A Nanobody Against Pyridoxamine 5'-Phosphate Oxidase

A protein surface that mixes carboxylates with hydrocarbon poses a chemical problem: a binder must cover the nonpolar patches while compensating any charged group that it strips of water. The site considered here, on pyridoxamine 5'-phosphate oxidase from Nocardioides, was of this kind, with acidic helical residues, nonpolar side chains and proline-containing loops. All structures and binding effects described here were estimated by computation and would have to be confirmed by experiment.

Target sequence: MSIPVEIADLAAALEDFGAGYLLTVSTSAGVKAVTVEPTLEGGTLLVRAPGRGTLANLAAHEAVTVLFPPREPRGHTLLVDGTATACGDTGEDVRVEPTGAVLHRPADHADGPPAPGAGGCGHDCTPVT

Starting nanobody sequence: QVQLQESGGGLVQPGGSLRLSCAASGSGGFFIEMGWYRQAPGKQRELVAAISFEGGTNYADSVKGRFTISRDNAKNTVYLQMNSLKPEDTAVYYCTARRASREGPYWGQGTQVTVSS

Backbone model:
């Protein structure tokens, strides 16, 4: 299941996430993933020093995804697609210009609205006693 | 911390209308789903209507065609327009909201709706 996230809403969506992964593609179609803690600045994501292998991939292919895994089991993943360029004083950093974003989870992870205060233990037991 | 504030409840005659509102405060977070539950005396709390961030809706069968859920994403506010009200709609109506992180769901304190002549 995917929920579109407008770029204007990205700051709000990111409040539910922590560290993520920057995914880049090599000329041999290999995917490289590195752990990142990007900051949102002026509608772009700043990634500090993701490493030389990532920078080499970006020199060949600018398309990227930043993946933020859920903080809790069965939560949503935030996927931010964009284009990336090197930045910083020595070109060691990366700035991602987002082009699209979605919240995603497998359909069998969706629990739906909270159950009405049903008796007995359930997955989403509410404090109704 | 997220707080949900309901308003718009009250006493109305059968066939009347009410509009409930619920605003989220204390966080500018992204609520993937907002909705309304109700609980009548001696009954379990039941779903009335839910609306996703992109506008997808789900209604209990008992309210379809009479109730309309909507939301204003910029204000983190959800609304329930209740038309053709019946005595069986008498309940405390609770606002709920869910974030992507599965923290919550969050619940309001409830607003009383009474349908009586």
């Amino acid at each position: 299941m995917s929920i579109p996230v407008e770029i204007a809403d990205l700051a709000a969506a990111l409040e539910d996430f922590g560290a993520g992964y920057l995914l880049t593609v090599s000329t041999s179609a290999g995917v490289k993933a590195v752990t990142v803690e990007p900051t949102l600045e002026g509608g772009t994501l700043l990634v500090r020093a993701p490493g030389r292998g990532t920078l080499a991939n970006l020199a060949a292919h600018e398309a990227v995804t930043v993946l933020f895994p859920p903080r809790e089991p069965r939560g949503h993943t935030l996927l931010v697609d964009g284009t990336a360029t090197a930045c910083g004083d020595t070109g060691e950093d990366v700035r991602v210009e987002p082009t699209g974003a979605v919240l995603h989870r497998p359909a069998d992870h969706a629990d739906g609205p909270p159950a009405p205060g049903a008796g007995g233990c359930g997955h989403d037991c509410t404090p109704v006693t | 911390q997220v707080q949900l504030q309901e308003s718009g409840g009250g006493l109305v005659q059968p066939g009347g209308s009410l509009r409930l509102s619920c605003a989220a405060s204390g966080s500018g977070g992204f609520f993937i789903e907002m909705g309304w539950y109700r609980q009548a005396p001696g009954k379990q709390r039941e779903l009335v209507a839910a609306i996703s961030f992109e506008g997808g809706t789900n209604y209990a069968d008992s309210v379809k065609g009479r109730f309309t859920i909507s939301r204003d994403n910029a204000k983190n506010t959800v609304y329930l327009q209740m038309n053709s009200l019946k005595p069986e709609d008498t309940a405390v109506y609770y606002c709920t909201a869910r974030r992507a992180s599965r923290e919550g769901p969050y619940w309001g304190q409830g607003t009383q709706v009474t349908v009586s002549s």

Residues were numbered sequentially along each chain, not by an antibody convention. Of the nanobody's three binding loops, CDR1 laid Phe30 against target Val5, Asp9, Ala12, Ala13 and Leu103, while CDR3 gathered Arg99, Ala100 and Ser101 around target Asp16. Framework residues rested on target Pro113, Pro114 and Pro116. Each variant was made from, and compared with, the best design so far, called the template.

Variant 1. Three CDR3 replacements, arginine 98 to tyrosine, arginine 99 to tyrosine and serine 101 to asparagine, gave a large predicted loss. In the template, Arg99 formed salt bridges with target Glu15 and Asp16, Ser101 lay against Asp16, and Arg98 hardly reached the target. Tyrosine could not supply those charge pairs, but the variant had no reliable modelled position, so the cause remained uncertain.

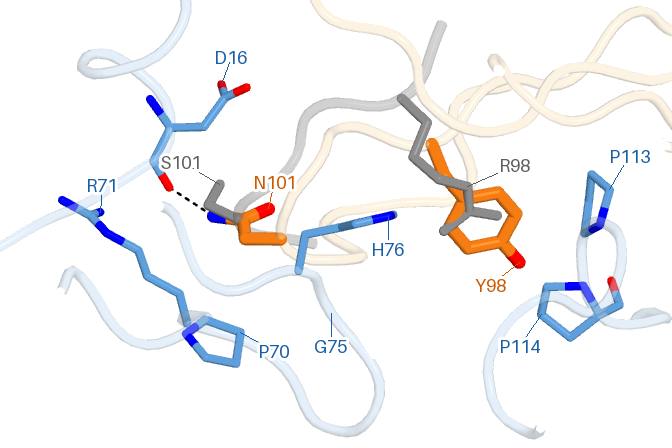
Serine 101 to asparagine and arginine 98 to tyrosine near target Asp16, Arg71 and Pro114, with old side chains gray, new ones orange and target residues blue. The close-ups each come from a single predicted structure, whose polar contacts are dashed; the description keeps to bonds found in a majority of the models.

Variant 2. Glutamate 54 to tyrosine in CDR2, with arginine 102 to asparagine and glutamate 103 to proline in CDR3, left predicted affinity about the same. All three original residues had only grazed the target. Tyr54 now hydrogen-bonded to target Asp9 and the Glu6 backbone, and Pro103 met target Arg74. However, the binder shifted and its Arg99 lost the salt bridge to target Glu15, perhaps offsetting these additions. The template was retained.

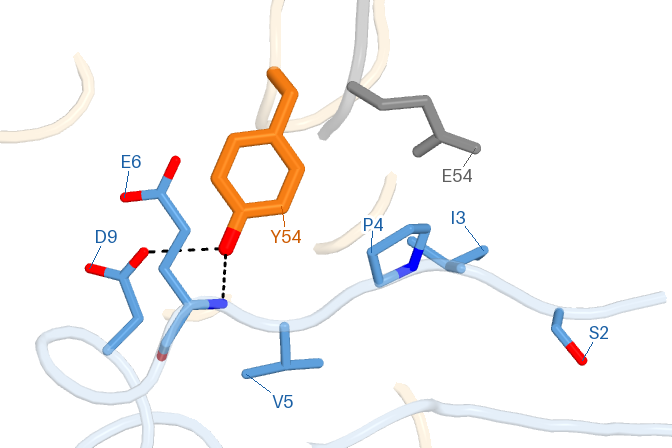
Glutamate 54 to tyrosine beside target Ile3, Pro4, Glu6 and Asp9.

Variant 3. Changing arginine 99 to tyrosine, alanine 100 to asparagine and arginine 102 to leucine was predicted to destabilize the complex severely. Ala100 had fitted against target Phe17 and Leu103 while its backbone bonded to Asp16 and His76. A larger, polar side chain may have suited that space poorly, although Tyr99, shared with variant 1, was also suspect. No dependable arrangement emerged to distinguish these explanations.

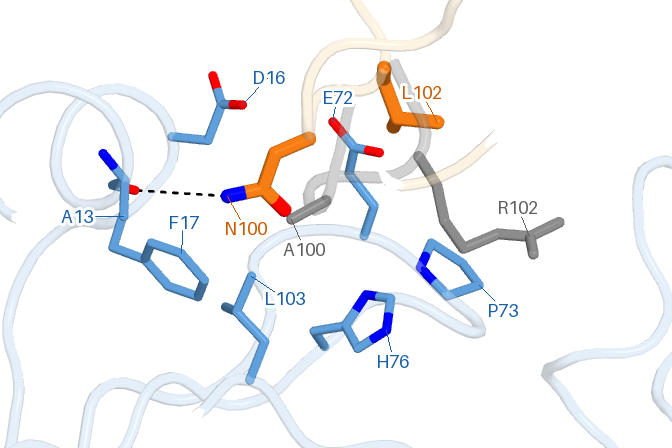
Alanine 100 to asparagine and arginine 102 to leucine among target Asp16, Phe17, Glu72 and Leu103.

Variant 4. With serine 27 to isoleucine in CDR1, alanine 50 to asparagine in CDR2 and arginine 102 to glutamine, predicted affinity decreased. The original residues had only brushed the target, at Glu15, Pro113 and the Glu72–Pro73 pair respectively. The variant could not be placed with confidence, and these marginal contacts did not explain the loss.

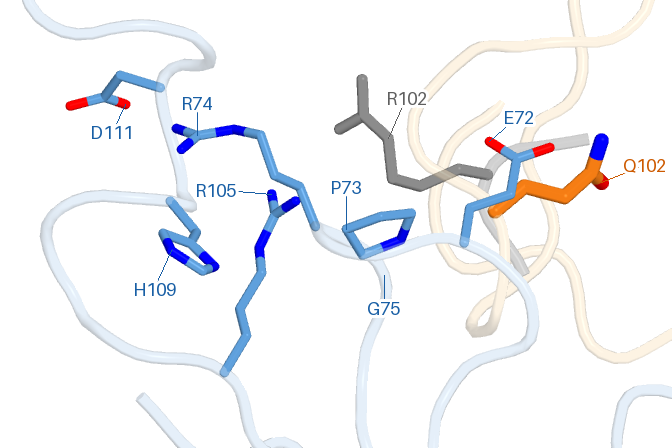
Arginine 102 to glutamine near target Glu72, Pro73 and Arg74.

Variant 5. Isoleucine 32 to histidine in CDR1 and proline 105 to arginine in CDR3 made the modelled interaction much weaker. Binder Ile32 had rested on target Ile3, and binder Pro105 on target Pro114. Putting polar groups at two nonpolar contacts was a plausible cause, but no trustworthy structure was obtained.

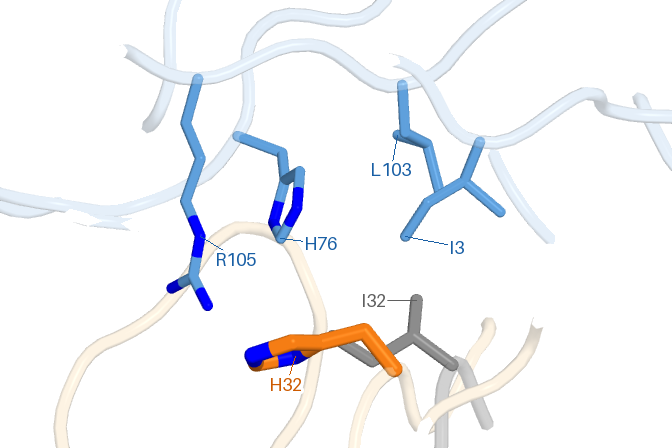
Isoleucine 32 to histidine beside target Ile3, His76, Leu103 and Arg105.

Variant 6. Serine 27 to histidine and arginine 102 to tyrosine were together predicted to improve binding. His27 found no steady partner, but Tyr102 lay against target Arg71 and Glu72, where arginine had made little contact. The binder shifted, bringing Ser101 into hydrogen bonds with the target's Arg71 backbone and Phe53 onto target Asp9. Closer engagement of the Arg71 loop may have outweighed the contacts lost between Phe30 and target Asp9 and between Arg99 and target Glu15. Both replacements entered the template.

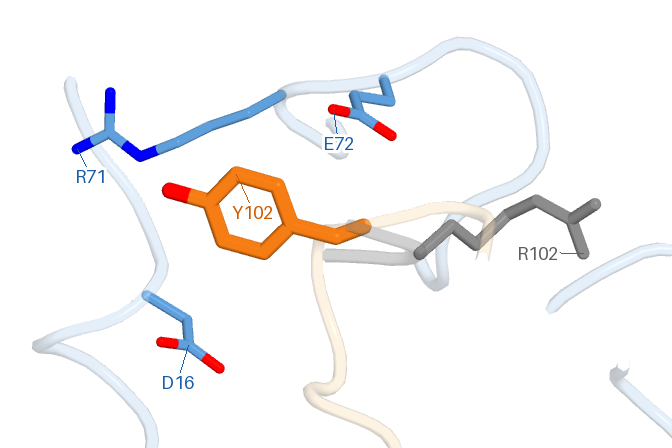
Arginine 102 to tyrosine near target Asp16, Arg71 and Glu72, with the old binder superimposed on the new pose.

Variant 7. Predicted affinity decreased on changing phenylalanine 53 to tryptophan in CDR2, serine 101 to threonine and glutamate 103 to aspartate. Phe53 had touched target Asp9, and Glu103 target Glu72 and Arg74. Ser101 had been closely surrounded by target Asp16, Phe17 and Arg71, so even threonine's extra methyl group may have crowded it. With three changes and no reliable structure, this remained a conjecture.

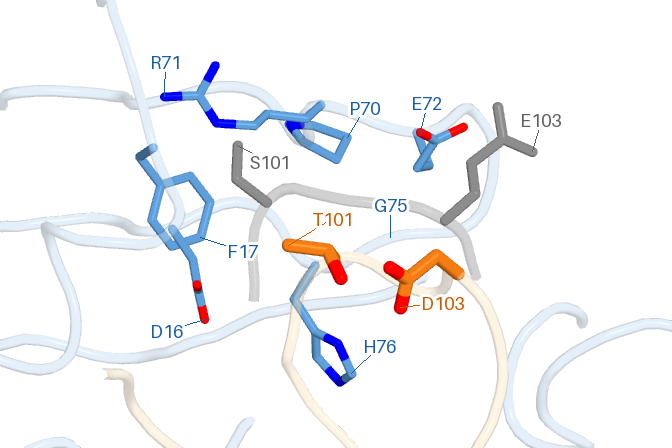
Serine 101 to threonine and glutamate 103 to aspartate among target Asp16, Phe17, Arg71 and Glu72.

Variant 8. Arginine 99 to leucine, tyrosine 102 to arginine and glutamate 103 to asparagine produced a predicted gain. Leu99 stayed against target Asp16 without a salt bridge, while the restored Arg102 now paired with both Asp16 and Glu72, despite the nearby positive charge of target Arg71. Asn103 kept a backbone hydrogen bond to target Glu72 and removed a carboxylate from beside it. The loop's charges thus appeared better matched to the acidic surface, and all three replacements were carried forward.

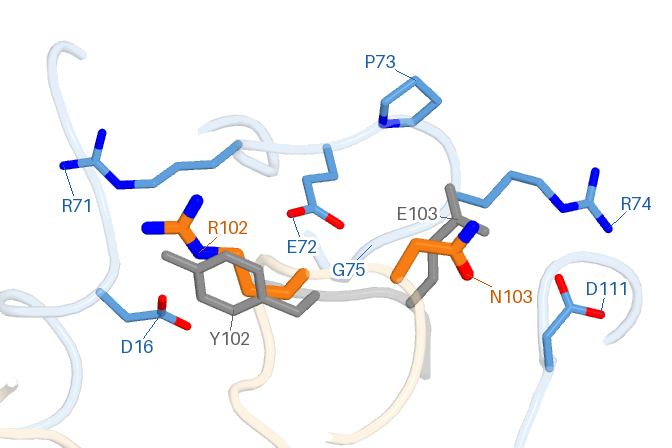
Tyrosine 102 to arginine and glutamate 103 to asparagine beside target Asp16, Arg71, Glu72 and Arg74.

Variant 9. Glycine 29 to alanine, in CDR1, left the modelled interaction essentially unchanged. Glycine had skimmed target Ala12 and Glu15, and alanine merely skimmed Ala12. The methyl group apparently had room but no useful partner, and it was not adopted.

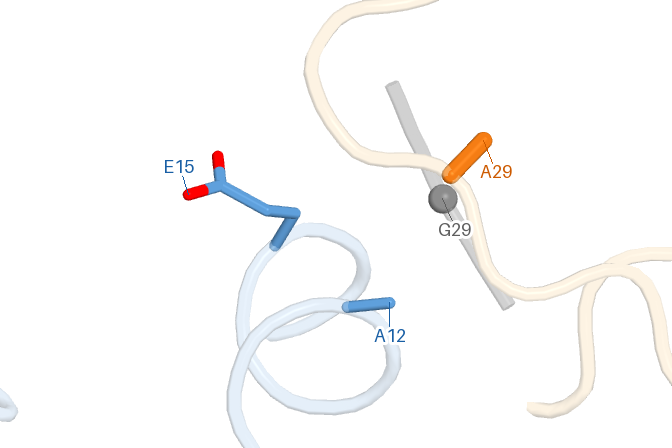
Glycine 29 to alanine near target Ala12 and Glu15.

Variant 10. Glycine 29 to serine was predicted to stabilize the complex. Serine made a hydrogen bond to target Glu15, although Phe30 left target Leu103 as the binder shifted. Since alanine had made no difference, the benefit probably came from the hydroxyl group, a good donor to a carboxylate. This variant became the template.

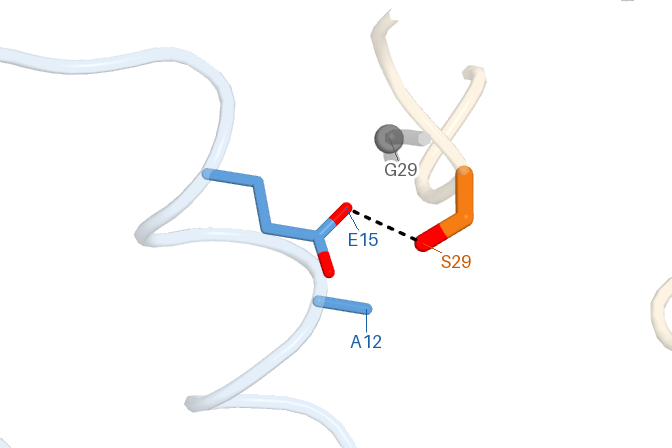
Glycine 29 to serine near target Ala12 and Glu15.

Variant 11. Histidine 27 to serine with alanine 100 to phenylalanine was predicted to impair binding greatly. Position 27 lost the hydrogen bond it had by then acquired to the target's Glu15 backbone, and position 100 lost its backbone bonds to target Asp16 and His76. The binder sat differently, with Phe100 on target Val5, Asp9, Ala12, Ala13 and Leu103, largely the patch that Phe30 had covered. The ring seemed to have found nonpolar contact at the expense of the loop's anchoring.

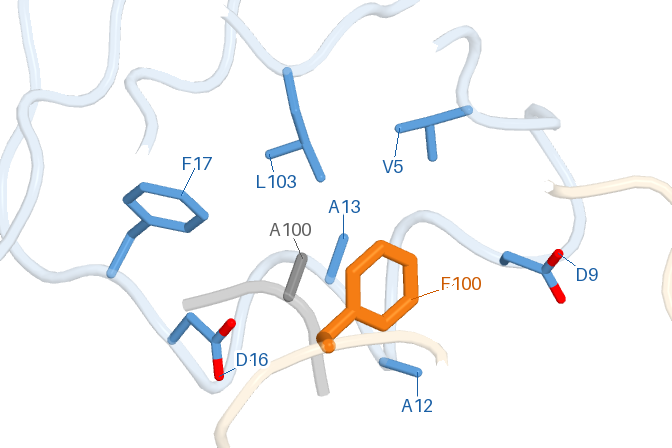
Alanine 100 to phenylalanine with target Val5, Asp9, Ala12, Ala13 and Leu103.

Variant 12. After histidine 27 to lysine, leucine 99 to histidine and, also in CDR3, glycine 104 to arginine, the modelled interaction got weaker. His99 hydrogen-bonded to target Asp16, and the Arg104 backbone to target Glu72. However, Lys27 did not keep the bond to target Glu15, Ala100 lost its bond to target Asp16, and Ser101 left target Pro70. Neither added positive charge formed a salt bridge, suggesting that charge needed precise placement even on an acidic surface.

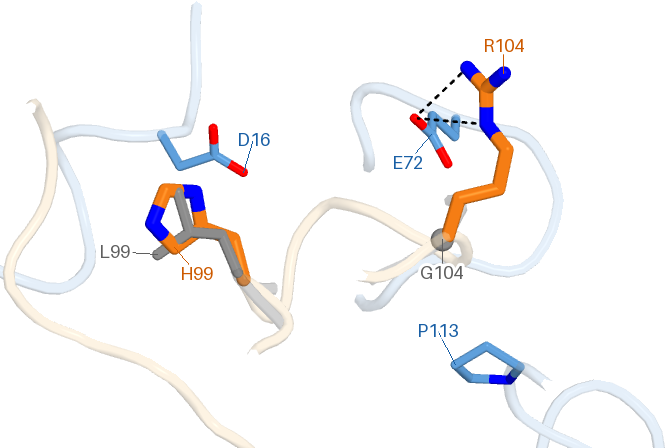
Glycine 104 to arginine and leucine 99 to histidine near target Asp16, Glu72 and Pro113, with the old binder superimposed on the new pose.

Variant 13. The single replacement isoleucine 32 to threonine brought a predicted loss. Isoleucine had lain loosely near target Ile3, His76 and Leu103, whereas threonine settled on His76. The binder moved, gaining a salt bridge from Glu33 to target Arg105 but losing the bonds from His27 and Ser29 to target Glu15. The cost may have come from this rearrangement, or from a hydroxyl group in largely nonpolar surroundings.

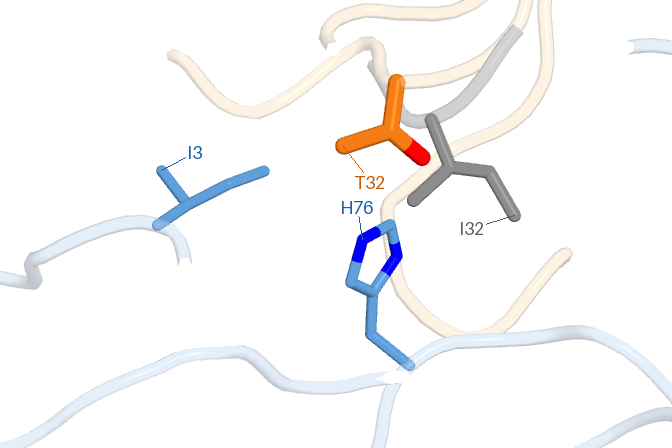
Isoleucine 32 to threonine beside target Ile3 and His76, with the old binder superimposed on the new pose.

Variant 14. Alanine 100 to phenylalanine and glycine 104 to serine were predicted to destabilize the complex. Phe100 kept the backbone bonds to target His76 and pressed against Ile3, His76 and Leu103, while Ser104 bonded to target Glu72. Yet positions 100 and 101 each lost a backbone bond to target Asp16, and Ser29 lost its bond to target Glu15. Accommodating the ring probably displaced the loop.

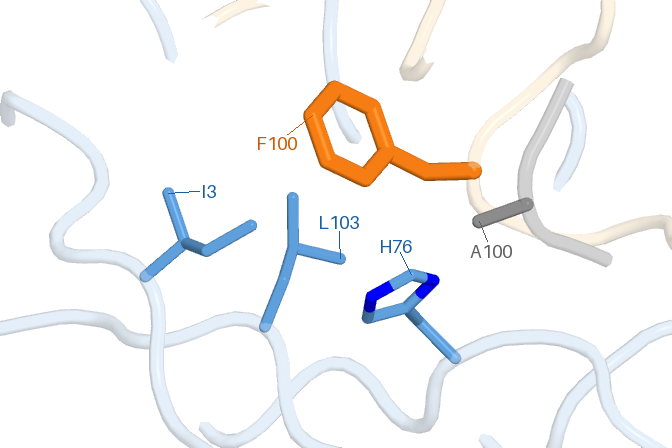
Alanine 100 to phenylalanine against target Ile3, His76 and Leu103, with the old binder superimposed on the new pose.

Variant 15. With histidine 27 to serine, its CDR1 neighbour glycine 28 to threonine, and alanine 100 to phenylalanine, predicted affinity decreased sharply. Ser27 had no stable contact, and Thr28 scarcely reached target Glu6. As in variant 11, the binder adopted another arrangement, with Phe100 on the patch around target Ala12 and without its bonds to Asp16 and His76.

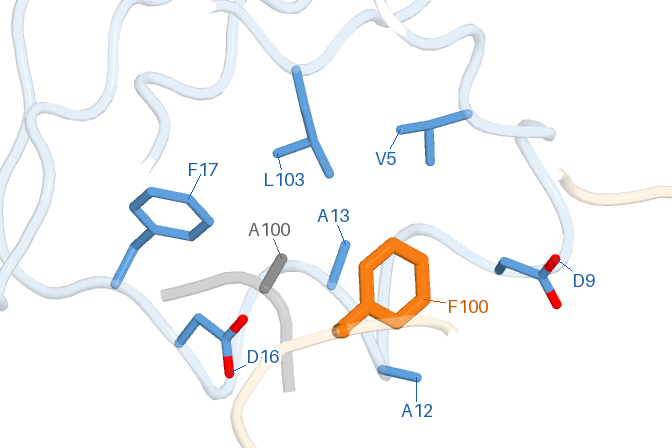
Alanine 100 to phenylalanine with target Val5, Ala12, Ala13, Asp16 and Leu103.

Variant 16. Histidine 27 to serine and isoleucine 32 to alanine caused no appreciable change in predicted affinity. Both new side chains made only glancing contact, and positions 27 and 29 lost their bonds to target Glu15. In apparent compensation, Phe30 reached target Ile3 and Leu103, and Glu33 paired with target Arg105. Losing the Glu15 bonds was therefore unlikely to be the whole explanation for variant 13. The template was kept.

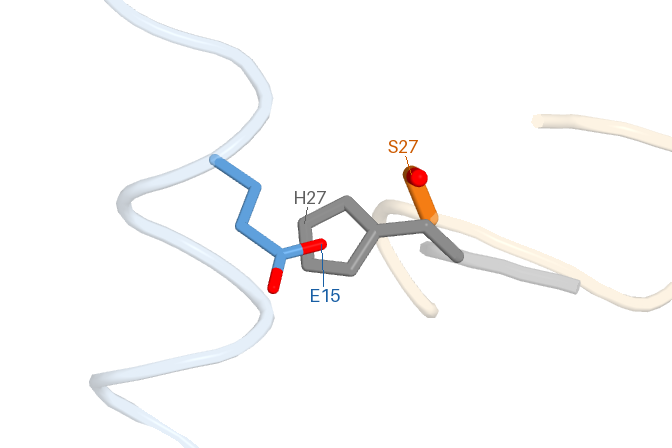
Histidine 27 to serine near target Glu15, with the old binder superimposed on the new pose.

Variant 17. Glycine 28 to threonine, alanine 100 to phenylalanine and glycine 104 to serine gave a large predicted loss. Thr28 remained peripheral, Phe100 kept backbone bonds to target Asp16 and His76, and Ser104 bonded to target Glu72. Phe53 left target Asp9 and Ser101 left target Pro70, but these changes did not readily explain the size of the effect. The predicted losses with Phe100 thus could not all be traced to broken backbone bonds.

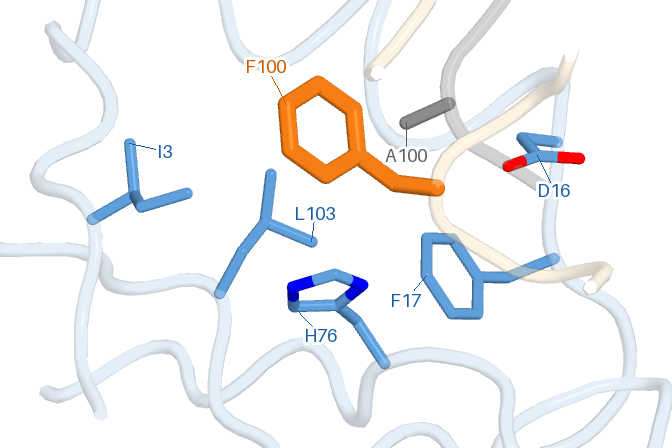
Alanine 100 to phenylalanine among target Ile3, Asp16, Phe17, His76 and Leu103.

The best design overall was variant 10, which carried serine 27 to histidine, glycine 29 to serine, arginine 99 to leucine and glutamate 103 to asparagine, with position 102 returned to arginine. It was predicted to bind far better than the starting nanobody, and its interface was modelled with moderate confidence.

Final sequence: QVQLQESGGGLVQPGGSLRLSCAASGHGSFFIEMGWYRQAPGKQRELVAAISFEGGTNYADSVKGRFTISRDNAKNTVYLQMNSLKPEDTAVYYCTARLASRNGPYWGQGTQVTVSS

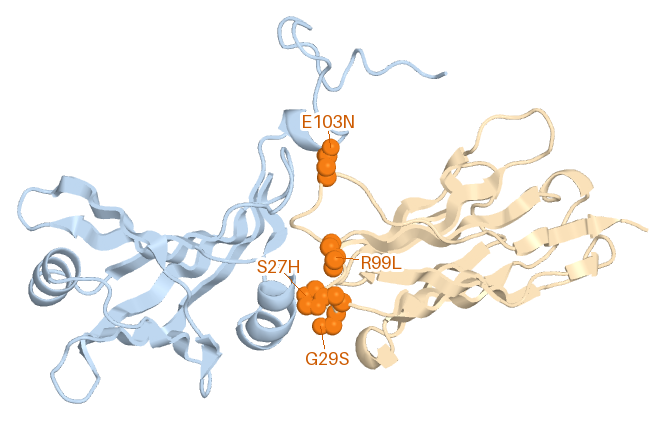
The whole final complex, with the target pale blue, the binder pale orange and side chains that differ from the start as orange spheres.

The predictions favored a CDR3 fitted closely between target Asp16 and the target loop from Pro70 to His76. Small residues, Ala100 and Ser101, supplied a network of mostly backbone hydrogen bonds. Beside them, the preferred combination was leucine at 99, an arginine at 102 reaching target Asp16 and Glu72, and a neutral asparagine at 103. In CDR1, aromatic Phe30 covered target Val5, Ala12 and Ala13, and a small hydrogen-bond donor at 29 engaged target Glu15, as did His27. Phe53 of CDR2 added contact with target Asp9.

The predictions disfavored threonine at binder position 32 and every variant that enlarged position 100 or 101 or placed tyrosine at 99, although those latter changes were never tested alone. Overall, they favored keeping the centre of CDR3 compact and placing polar or charged groups where they could reach a specific target carboxylate.